An arginine on a strand of the target, an Arm DNA-binding domain-containing protein from Alteromonadales, gives this site its character: the starting antibody Fv both packs against it and pairs with its charge.

Target sequence: MSLSDNKLRNIKAPYTGKRELADRDGLTARITANAIITFNYRFRWQGKQQRIKIGRYPDIKLADARIKTGEYRQALLDGFDPLLN

Starting Fv: VH: QVQLKESGPGLVAPSQSLSITCTVSGFSFTDYFYHWVRQPPGKGLEWLGMMATGGGTAYNSALKSRLSISKDNSKSQVFLKMNSLQTDDTAMYYCASEYKDGNFPFEYWGQGTSVTVSS VL: DIVMTQSPSSLAMSVGQKVTMNCKSSQSLYDSVENKIYLAWYQQKPGQSPKLLIYFASNRASGVPDRFIGSGSGTDFTLTISSVEAEDLADYFCQQDYLLPYTFGGGTKVEIK

Computed backbone of the complex, before any changes:
Amino acid sequence: MSLSDNKLRNIKAPYTGKRELADRDGLTARITANAIITFNYRFRWQGKQQRIKIGRYPDIKLADARIKTGEYRQALLDGFDPLLN
Amino acid sequence: QVQLKESGPGLVAPSQSLSITCTVSGFSFTDYFYHWVRQPPGKGLEWLGMMATGGGTAYNSALKSRLSISKDNSKSQVFLKMNSLQTDDTAMYYCASEYKDGNFPFEYWGQGTSVTVSS
Amino acid sequence: DIVMTQSPSSLAMSVGQKVTMNCKSSQSLYDSVENKIYLAWYQQKPGQSPKLLIYFASNRASGVPDRFIGSGSGTDFTLTISSVEAEDLADYFCQQDYLLPYTFGGGTKVEIK
Repeated sequence: MSLSDNKLRNIKAPYTGKRELADRDGLTARITANAIITFNYRFRWQGKQQRIKIGRYPDIKLADARIKTGEYRQALLDGFDPLLN
Repeated sequence: QVQLKESGPGLVAPSQSLSITCTVSGFSFTDYFYHWVRQPPGKGLEWLGMMATGGGTAYNSALKSRLSISKDNSKSQVFLKMNSLQTDDTAMYYCASEYKDGNFPFEYWGQGTSVTVSS
Repeated sequence: DIVMTQSPSSLAMSVGQKVTMNCKSSQSLYDSVENKIYLAWYQQKPGQSPKLLIYFASNRASGVPDRFIGSGSGTDFTLTISSVEAEDLADYFCQQDYLLPYTFGGGTKVEIK
């Protein structure tokens, strides 16, 4: 299931849920016990899984994280390593 | 300077309830999470539960049914209540503080208060 | 719940010797997004409250001498005292703050001969 603004807004400390929640296109939210939420982009490069940290919610909103994911995904489709951007 | 100080009953009879107060000074009380930890004589540390800045709580899985944590922001106090005490609840009880950003574990600890459960 | 296992349960050393103690978690404490290992060490001297020594597996807390060295990855962690001193007589506890409920190891008692 993808993320929503409502779901993210309702995450509060103390947090006992899943430490990682998936969105779409490789975007995920990592959630700490203190309810610190960090967006990141997961992808594969040369057979290995990689991650790029996008930013913290709510400084970075879900819509902005999705836009940044799209940029990384396009770089990957164009044959570039998104980490070296 | 930062201080946490626990105050409790000392001696409690079996099957009765325990109430401990942690009084906090020297920093902004509402910016910290508060944790309760106990230590039976000669034994290790056991995390009991926590109070987050917004009033949410979490508890030790095995003890959850007997524990309640609350706070009073105006008095800078955190409270632990534990029901149905038995002799194996005899321990030193500590409160500890964690800044809300989660970058540090239990940075400040009180002196602890000794609780003995005996007839 | 994450189980934390410490070894040895006790040890005795002469002043100046290297002390090594181990902590193992039942699952990884590493968060690859935060790039942090949620493992802390506490020192508890006789009759005193625990004191934070190490956080995020290897960072010394304020005022902690350089002889205290935290290391490890994933599930296997070590606290080393490079040259033990008389005042290092204490119990040492590891703790995970990765997932609630937080849990402690059983402790290592360090005695000075």

All structures and binding changes here come from computational prediction, and none has been measured. Numbering is sequential along each chain rather than by an antibody scheme, and residues without a heavy-chain or light-chain label belong to the target.

That arginine is R30. In CDR-L1, light-chain D31 forms salt bridges with it and R19, while light-chain V33 lies against R30, T38, N40 and R51. Along the target's loops, heavy-chain M50 and A58 and light-chain L100 gather around P14, and heavy-chain F33 touches A13 and N34.

## Candidate 1

With the starting design as the baseline, heavy-chain A58L/N103D with light-chain D31E sharply lowers predicted affinity. Beforehand, the alanine touches P14, the aspartate pairs with R19 and R30, and the asparagine in CDR-H3 has no regular partner. The mutant cannot be placed reliably on the target, so no contacts explain the loss.

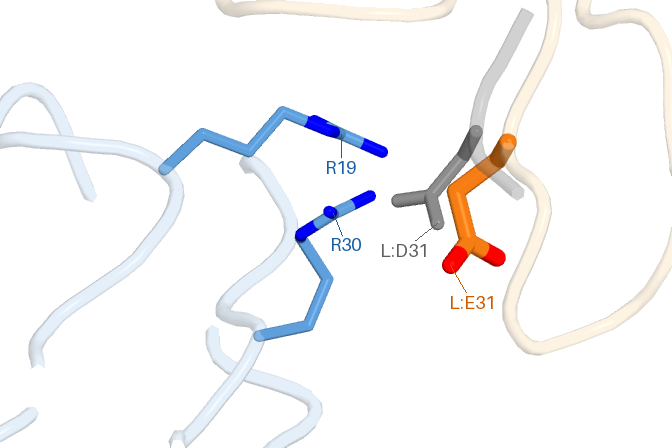
Light-chain D31E, overlaid on the earlier pose, with the old side chain gray, the new one orange and target R19 and R30 blue. Only one of the repeated predictions is pictured each time, with dashes for its possible hydrogen bonds; the text goes by what most predictions agree on, which may be fewer bonds.

## Candidate 2

Under heavy-chain A58L with light-chain D31E/V33L, computed affinity moves downward. Heavy-chain L58 adds T16 to its P14 contact, but light-chain E31 bridges only R30, and light-chain L33 trades R51 for K53. Light-chain E34 also turns to K53, leaving T38 and R56. This reshuffling of CDR-L1 may outweigh the added packing.

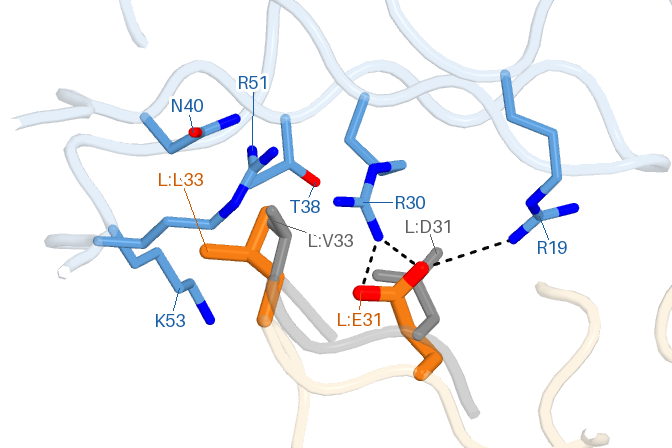
Light-chain D31E/V33L among target R19, R30, T38, N40, R51 and K53.

## Candidate 3

Against the target, light-chain D31E/V33L makes for a much worse predicted binder. Both residues keep their partners, and light-chain E34 even gains a salt bridge to K53, so the contacts leave the result unexplained. Candidate 2 differs only by heavy-chain A58L, which suggests that this leucine softens the loss.

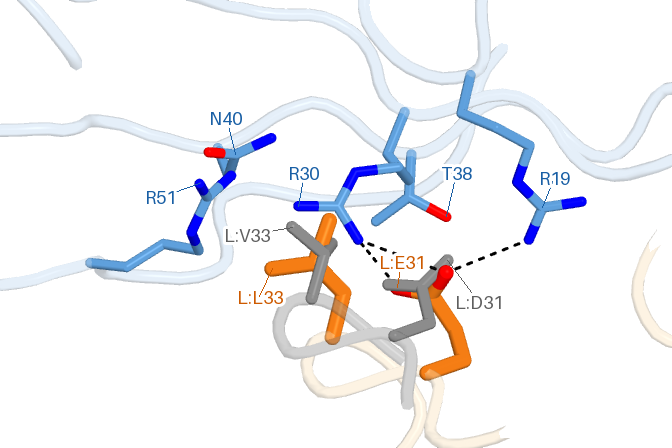
Light-chain D31E/V33L beside target R19, R30, T38, N40 and R51.

## Candidate 4

With light-chain S32R/V33I/L100N/Y102N, modelled binding weakens greatly, and no dependable pose emerges. In the current lead, light-chain L100 covers P14, T16 and A33, and light-chain Y102 touches A33 and hydrogen-bonds to N34. Two asparagines would offer less nonpolar surface, and the new arginine would sit near positive R30 and R51. Either could hurt, as could the isoleucine.

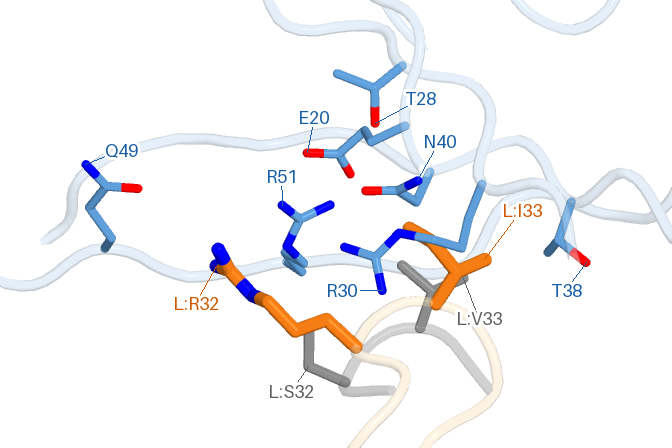
Light-chain S32R/V33I, overlaid on the earlier pose, near target R30, T38, N40 and R51.

## Candidate 5

Heavy-chain F33M/N103D with light-chain D31E is predicted to make the binder superior to the current lead. Heavy-chain D103 forms salt bridges with R19 and R30 where the asparagine had no lasting contact, and light-chain E31 retains both bridges, so two carboxylates now share the arginine pair. Heavy-chain M33 keeps N34 and exchanges A13 for A33.

The Fv also shifts. Heavy-chain T53 takes over from heavy-chain E98 in hydrogen-bonding to N34, heavy-chain A52 reaches P14, and CDR-L1 leaves T38. Candidate 1 has the same two acids, so the flexible methionine may permit this seating, though the two also differ at heavy-chain 58. All three mutations carry forward.

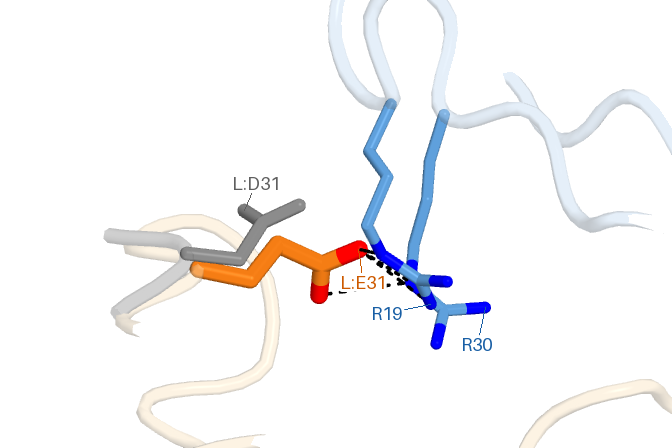
Light-chain D31E with target R19 and R30, the old binder overlaid on the new pose.

## Candidate 6

Relative to the current lead, heavy-chain T53R/G56Y/T57K with light-chain V33I greatly lowers expected affinity. The placement becomes uncertain, leaving only the old contacts to reason from. Arginine replaces the threonine that bonds to N34, and CDR-H2 takes on bulk near P14 and two positive charges, plausibly a poor match for a basic site.

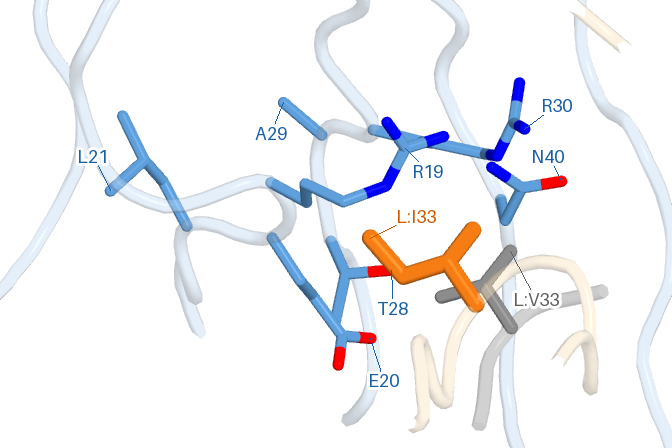
Light-chain V33I, overlaid on the earlier pose, near target E20, T28, R30 and N40.

## Candidate 7

Under heavy-chain A58L with light-chain V33L, predicted affinity rises, and both join the current lead. Heavy-chain L58 spans P14 and T16, where alanine reaches only the proline. Light-chain L33 keeps the valine's contacts with E20, R30, N40 and R51 and adds R42, probably using the arginines' aliphatic stems as a packing surface. Light-chain L100 also picks up P14. Both leucines appear in candidate 2, so their value seems to depend on heavy-chain F33M/N103D and the shifted pose.

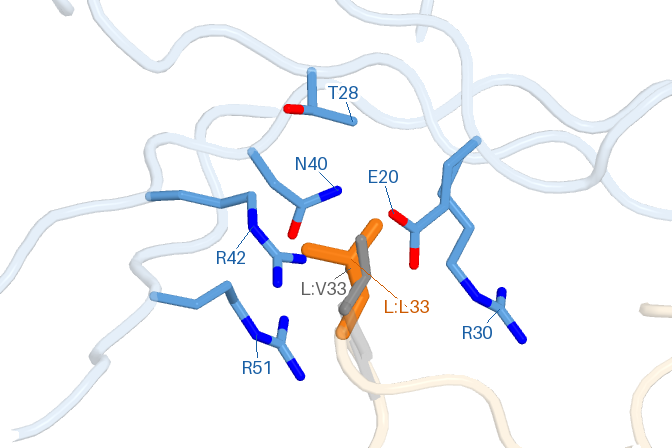
Light-chain V33L among target E20, T28, R30, N40, R42 and R51.

## Candidate 8

Heavy-chain M33F/D101G with light-chain E31D/L33V makes for a far worse binder in the prediction. Three of these are reversions, and the Fv slides toward its original contacts: heavy-chain F33 regains A13, heavy-chain T53 loses N34, and light-chain V33 touches only R30, T38 and N40. The light-chain 31 salt bridges survive, pointing to seating as the problem, although the glycine may also loosen CDR-H3.

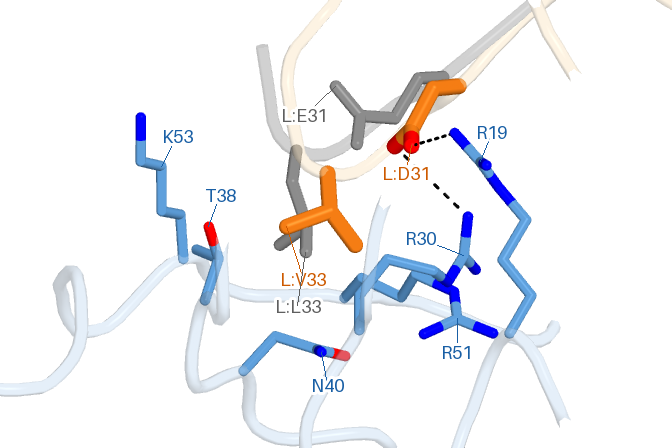
Light-chain E31D/L33V near target R19, R30, T38 and N40, the old binder overlaid on the new pose.

## Candidate 9

With heavy-chain G56L/L58A and light-chain D97L, computed binding weakens severely, and the complex has no trustworthy geometry. Alanine gives up the leucine's reach to T16, while the new leucines add bulk beside A13 and P14 and remove an acid near R19. Their contributions cannot be separated.

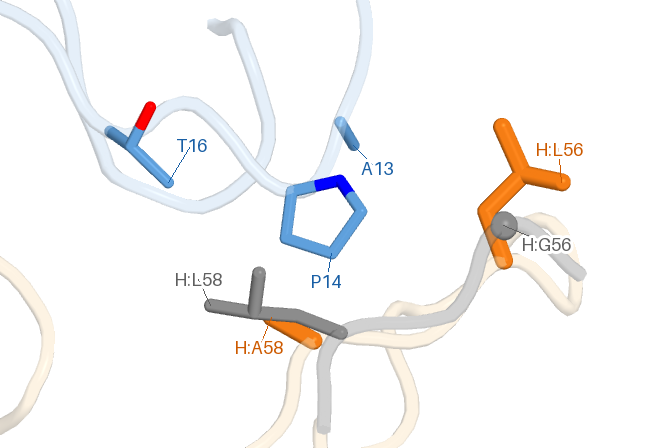
Heavy-chain G56L/L58A beside target A13, P14 and T16.

## Candidate 10

In terms of predicted binding, heavy-chain K100H with light-chain L33E is inferior to the current lead. The histidine preserves the backbone hydrogen bond to N34. Light-chain E33 gains salt bridges to R42 and R51 and hydrogen bonds to T28 and N40, but no longer packs against those two arginines and lies close to E20. Repulsion and the cost of burying a carboxylate may outweigh the new bonds.

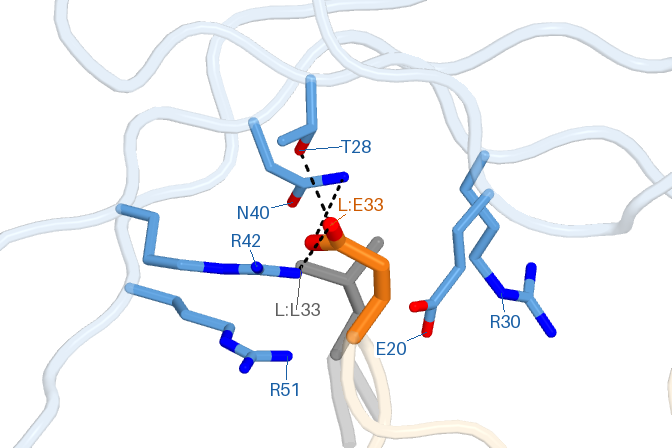
Light-chain L33E among target E20, T28, R30, N40, R42 and R51.

## Candidate 11

Taking the current lead as the baseline, heavy-chain L58E with light-chain L33V lowers modelled affinity. The glutamate still lies against P14 and T16 but finds no charge partner there. The shorter valine keeps E20, R30 and N40 and loses R42 and R51. Both changes plausibly erode nonpolar packing.

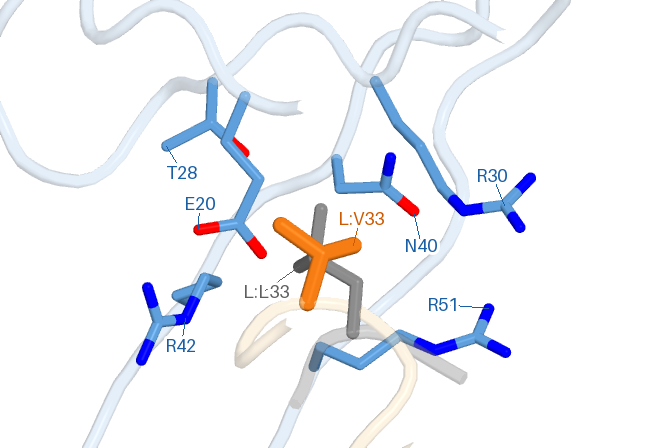
Light-chain L33V with target E20, R30, N40, R42 and R51.

## Candidate 12

Under heavy-chain M33N with light-chain E31D/L33V, expected affinity falls steeply. The asparagine hydrogen-bonds to N34 where methionine packs against it, and light-chain D31 holds both arginines. Yet the pose moves as in candidate 8: CDR-L1 returns to T38, heavy-chain T53 releases N34, and heavy-chain A52 leaves P14. Removing the phenylalanine ring is apparently not enough to secure the newer seating.

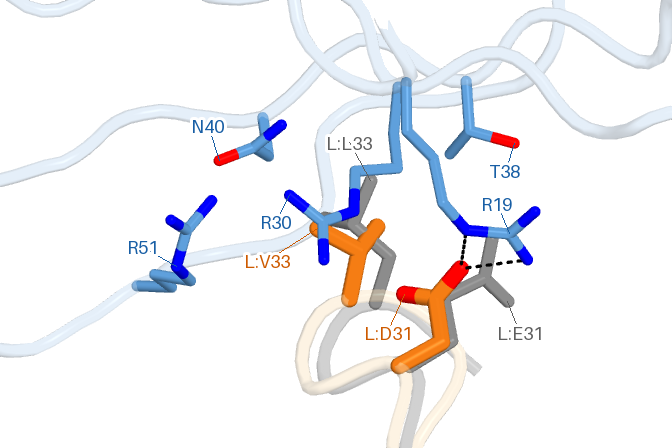
Light-chain E31D/L33V near target R19, R30, T38, N40 and R51, the old binder overlaid on the new pose.

## Candidate 13

Heavy-chain T53S/T57I with light-chain E34P yields a much poorer predicted binder. Serine keeps the hydrogen bonds to N34 but loses the threonine's packing, and the isoleucine remains peripheral. Proline removes the salt bridge to R51, while light-chain E31 and L33 stop packing against R30 and the leucine also leaves N40. Proline's constrained backbone may be distorting CDR-L1.

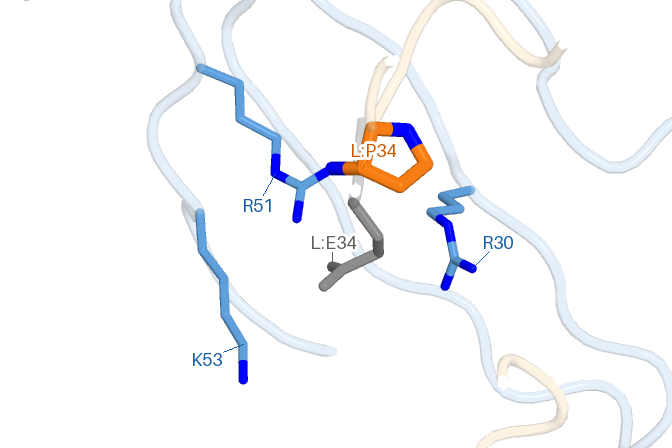
Light-chain E34P beside target R30, R51 and K53.

## Candidate 14

With heavy-chain G54N/E98Q and light-chain N35Q/D97N, predicted binding improves, and all four carry forward. Only heavy-chain N54 makes a new contact, a hydrogen bond to the backbone of A13, where glycine has no steady partner. Neither glutamine engages the target consistently, and light-chain N97 only grazes R19, as before. The new bond is an attractive explanation, but neutralizing two largely unengaged acids could also contribute.

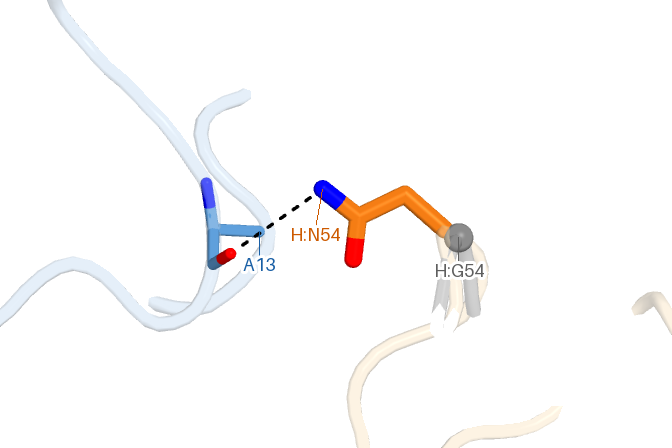
Heavy-chain G54N beside target A13.

## Candidate 15

Heavy-chain A52I with light-chain L33I/L100D is expected to leave the binder far inferior to the current lead, with no reliable pose. Heavy-chain A52 fits against A13 and P14, where isoleucine may be too large, and aspartate would put a charge where light-chain L100 covers nonpolar P14 and A33. Branching at light-chain 33 could also disturb the packing around R30.

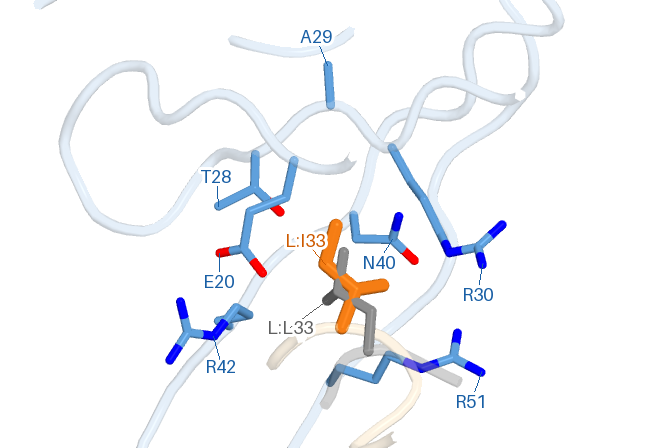
Light-chain L33I near target E20, R30, N40, R42 and R51.

## Candidate 16

Compared with the current lead, heavy-chain T53Y/G102F with light-chain L33E/L100I sharply lowers computed affinity. No convincing pose remains to inspect. One aromatic ring replaces the threonine holding N34, and another replaces a glycine near T32 and A33, so crowding is plausible. The light-chain leucines lying on R30 and P14 are exchanged too.

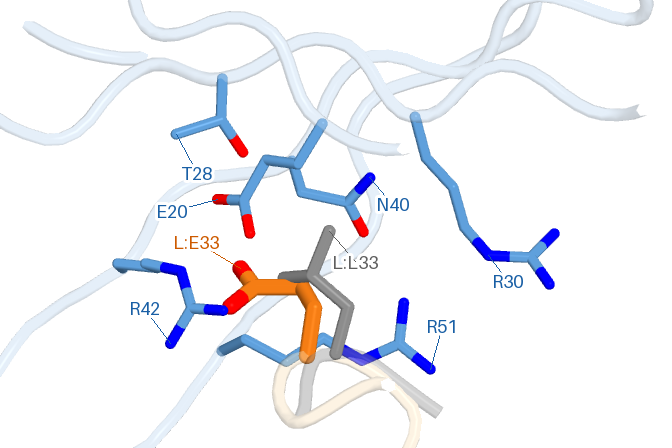
Light-chain L33E, overlaid on the earlier pose, near target E20, R30, N40, R42 and R51.

## Candidate 17

Under heavy-chain M33A with light-chain L33V, modelled affinity declines. Alanine falls short of N34, and valine loses N40 and R42 while keeping E20, R30 and R51. Light-chain S32 also loses its hydrogen bond to R42, and light-chain E34 its bridge to K53. The shorter side chains seem to loosen their neighbours' contacts along with their own.

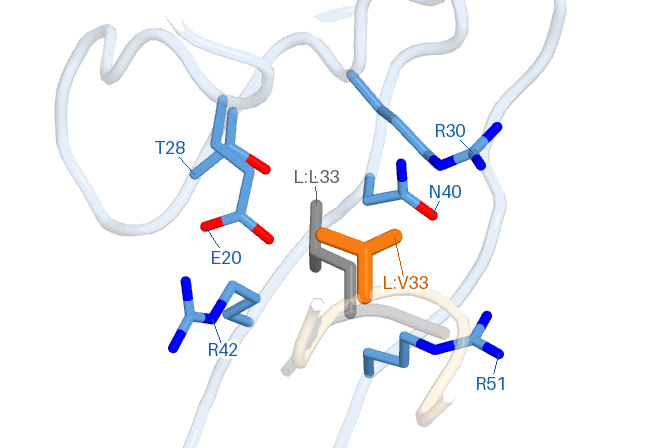
Light-chain L33V among target E20, T28, R30, N40, R42 and R51.

## Candidate 18

Against the target, heavy-chain G56F/D103S with light-chain S32Y/L33D makes for a worse predicted binder. Heavy-chain S103 offers a hydrogen bond to R30 in place of the bridges to R19 and R30, and the phenylalanine hardly engages. Light-chain Y32 trades a hydrogen bond to R42 for packing along R42, Q49 and R51. Light-chain D33 pairs with R42 but sits near E20 and sheds most of the leucine's packing, while light-chain E34 loses R51. The gains apparently fail to cover these losses.

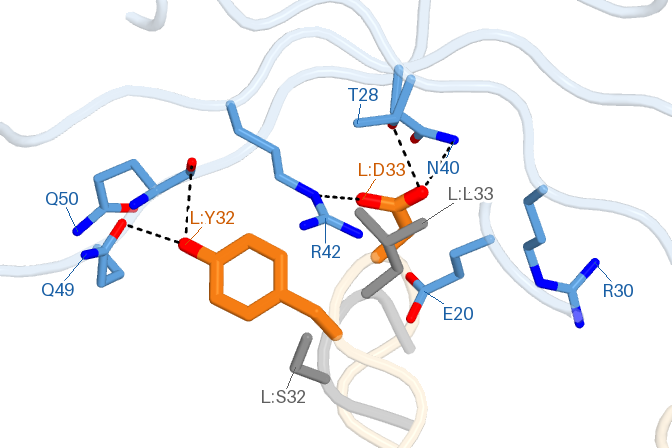
Light-chain S32Y/L33D near target E20, R30, N40, R42 and Q49.

## What the target wants

Candidate 14 is the best design, predicted to bind far better than the start. It carries heavy-chain F33M/G54N/A58L/E98Q/N103D and light-chain D31E/V33L/N35Q/D97N.

Final Fv: VH: QVQLKESGPGLVAPSQSLSITCTVSGFSFTDYMYHWVRQPPGKGLEWLGMMATNGGTLYNSALKSRLSISKDNSKSQVFLKMNSLQTDDTAMYYCASQYKDGDFPFEYWGQGTSVTVSS VL: DIVMTQSPSSLAMSVGQKVTMNCKSSQSLYESLEQKIYLAWYQQKPGQSPKLLIYFASNRASGVPDRFIGSGSGTDFTLTISSVEAEDLADYFCQQNYLLPYTFGGGTKVEIK

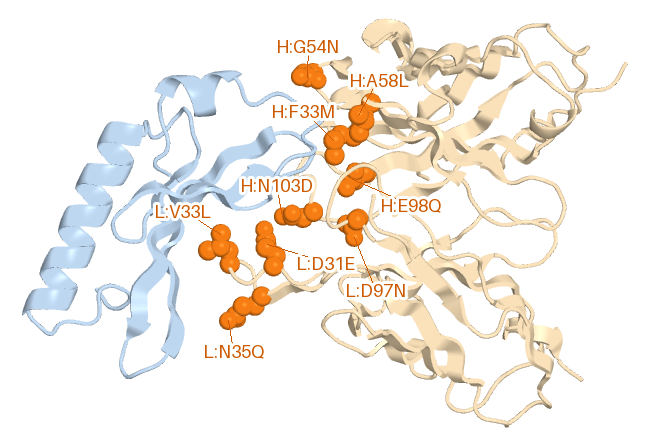
The final complex, with the target pale blue, the binder pale orange and side chains that differ from the start as orange spheres.

The predictions favor acids facing the target's basic side chains: heavy-chain D103 and light-chain E31 at R19 and R30, and light-chain E34 at R51 and K53. At light-chain 33 they favor leucine, once the Fv has shifted and it can reach R42. Candidates with an acid there, close to E20, fare worse despite new salt bridges.

Along the target's loops, they favor nonpolar side chains around P14, from heavy-chain M50, A52 and L58 and light-chain L100. N34 is best served by packing from heavy-chain M33 and a compact hydrogen-bonding partner in heavy-chain T53, with the amide of heavy-chain N54 reaching the A13 backbone.

Because the mutations come in groups, these preferences apply to combinations. With that caution, the predictions argue against bulky or positive additions at heavy-chain 52 to 57, polar replacements for the contacting leucines, proline at light-chain 34, and changes that return CDR-L1 to T38 while pulling heavy-chain T53 off N34.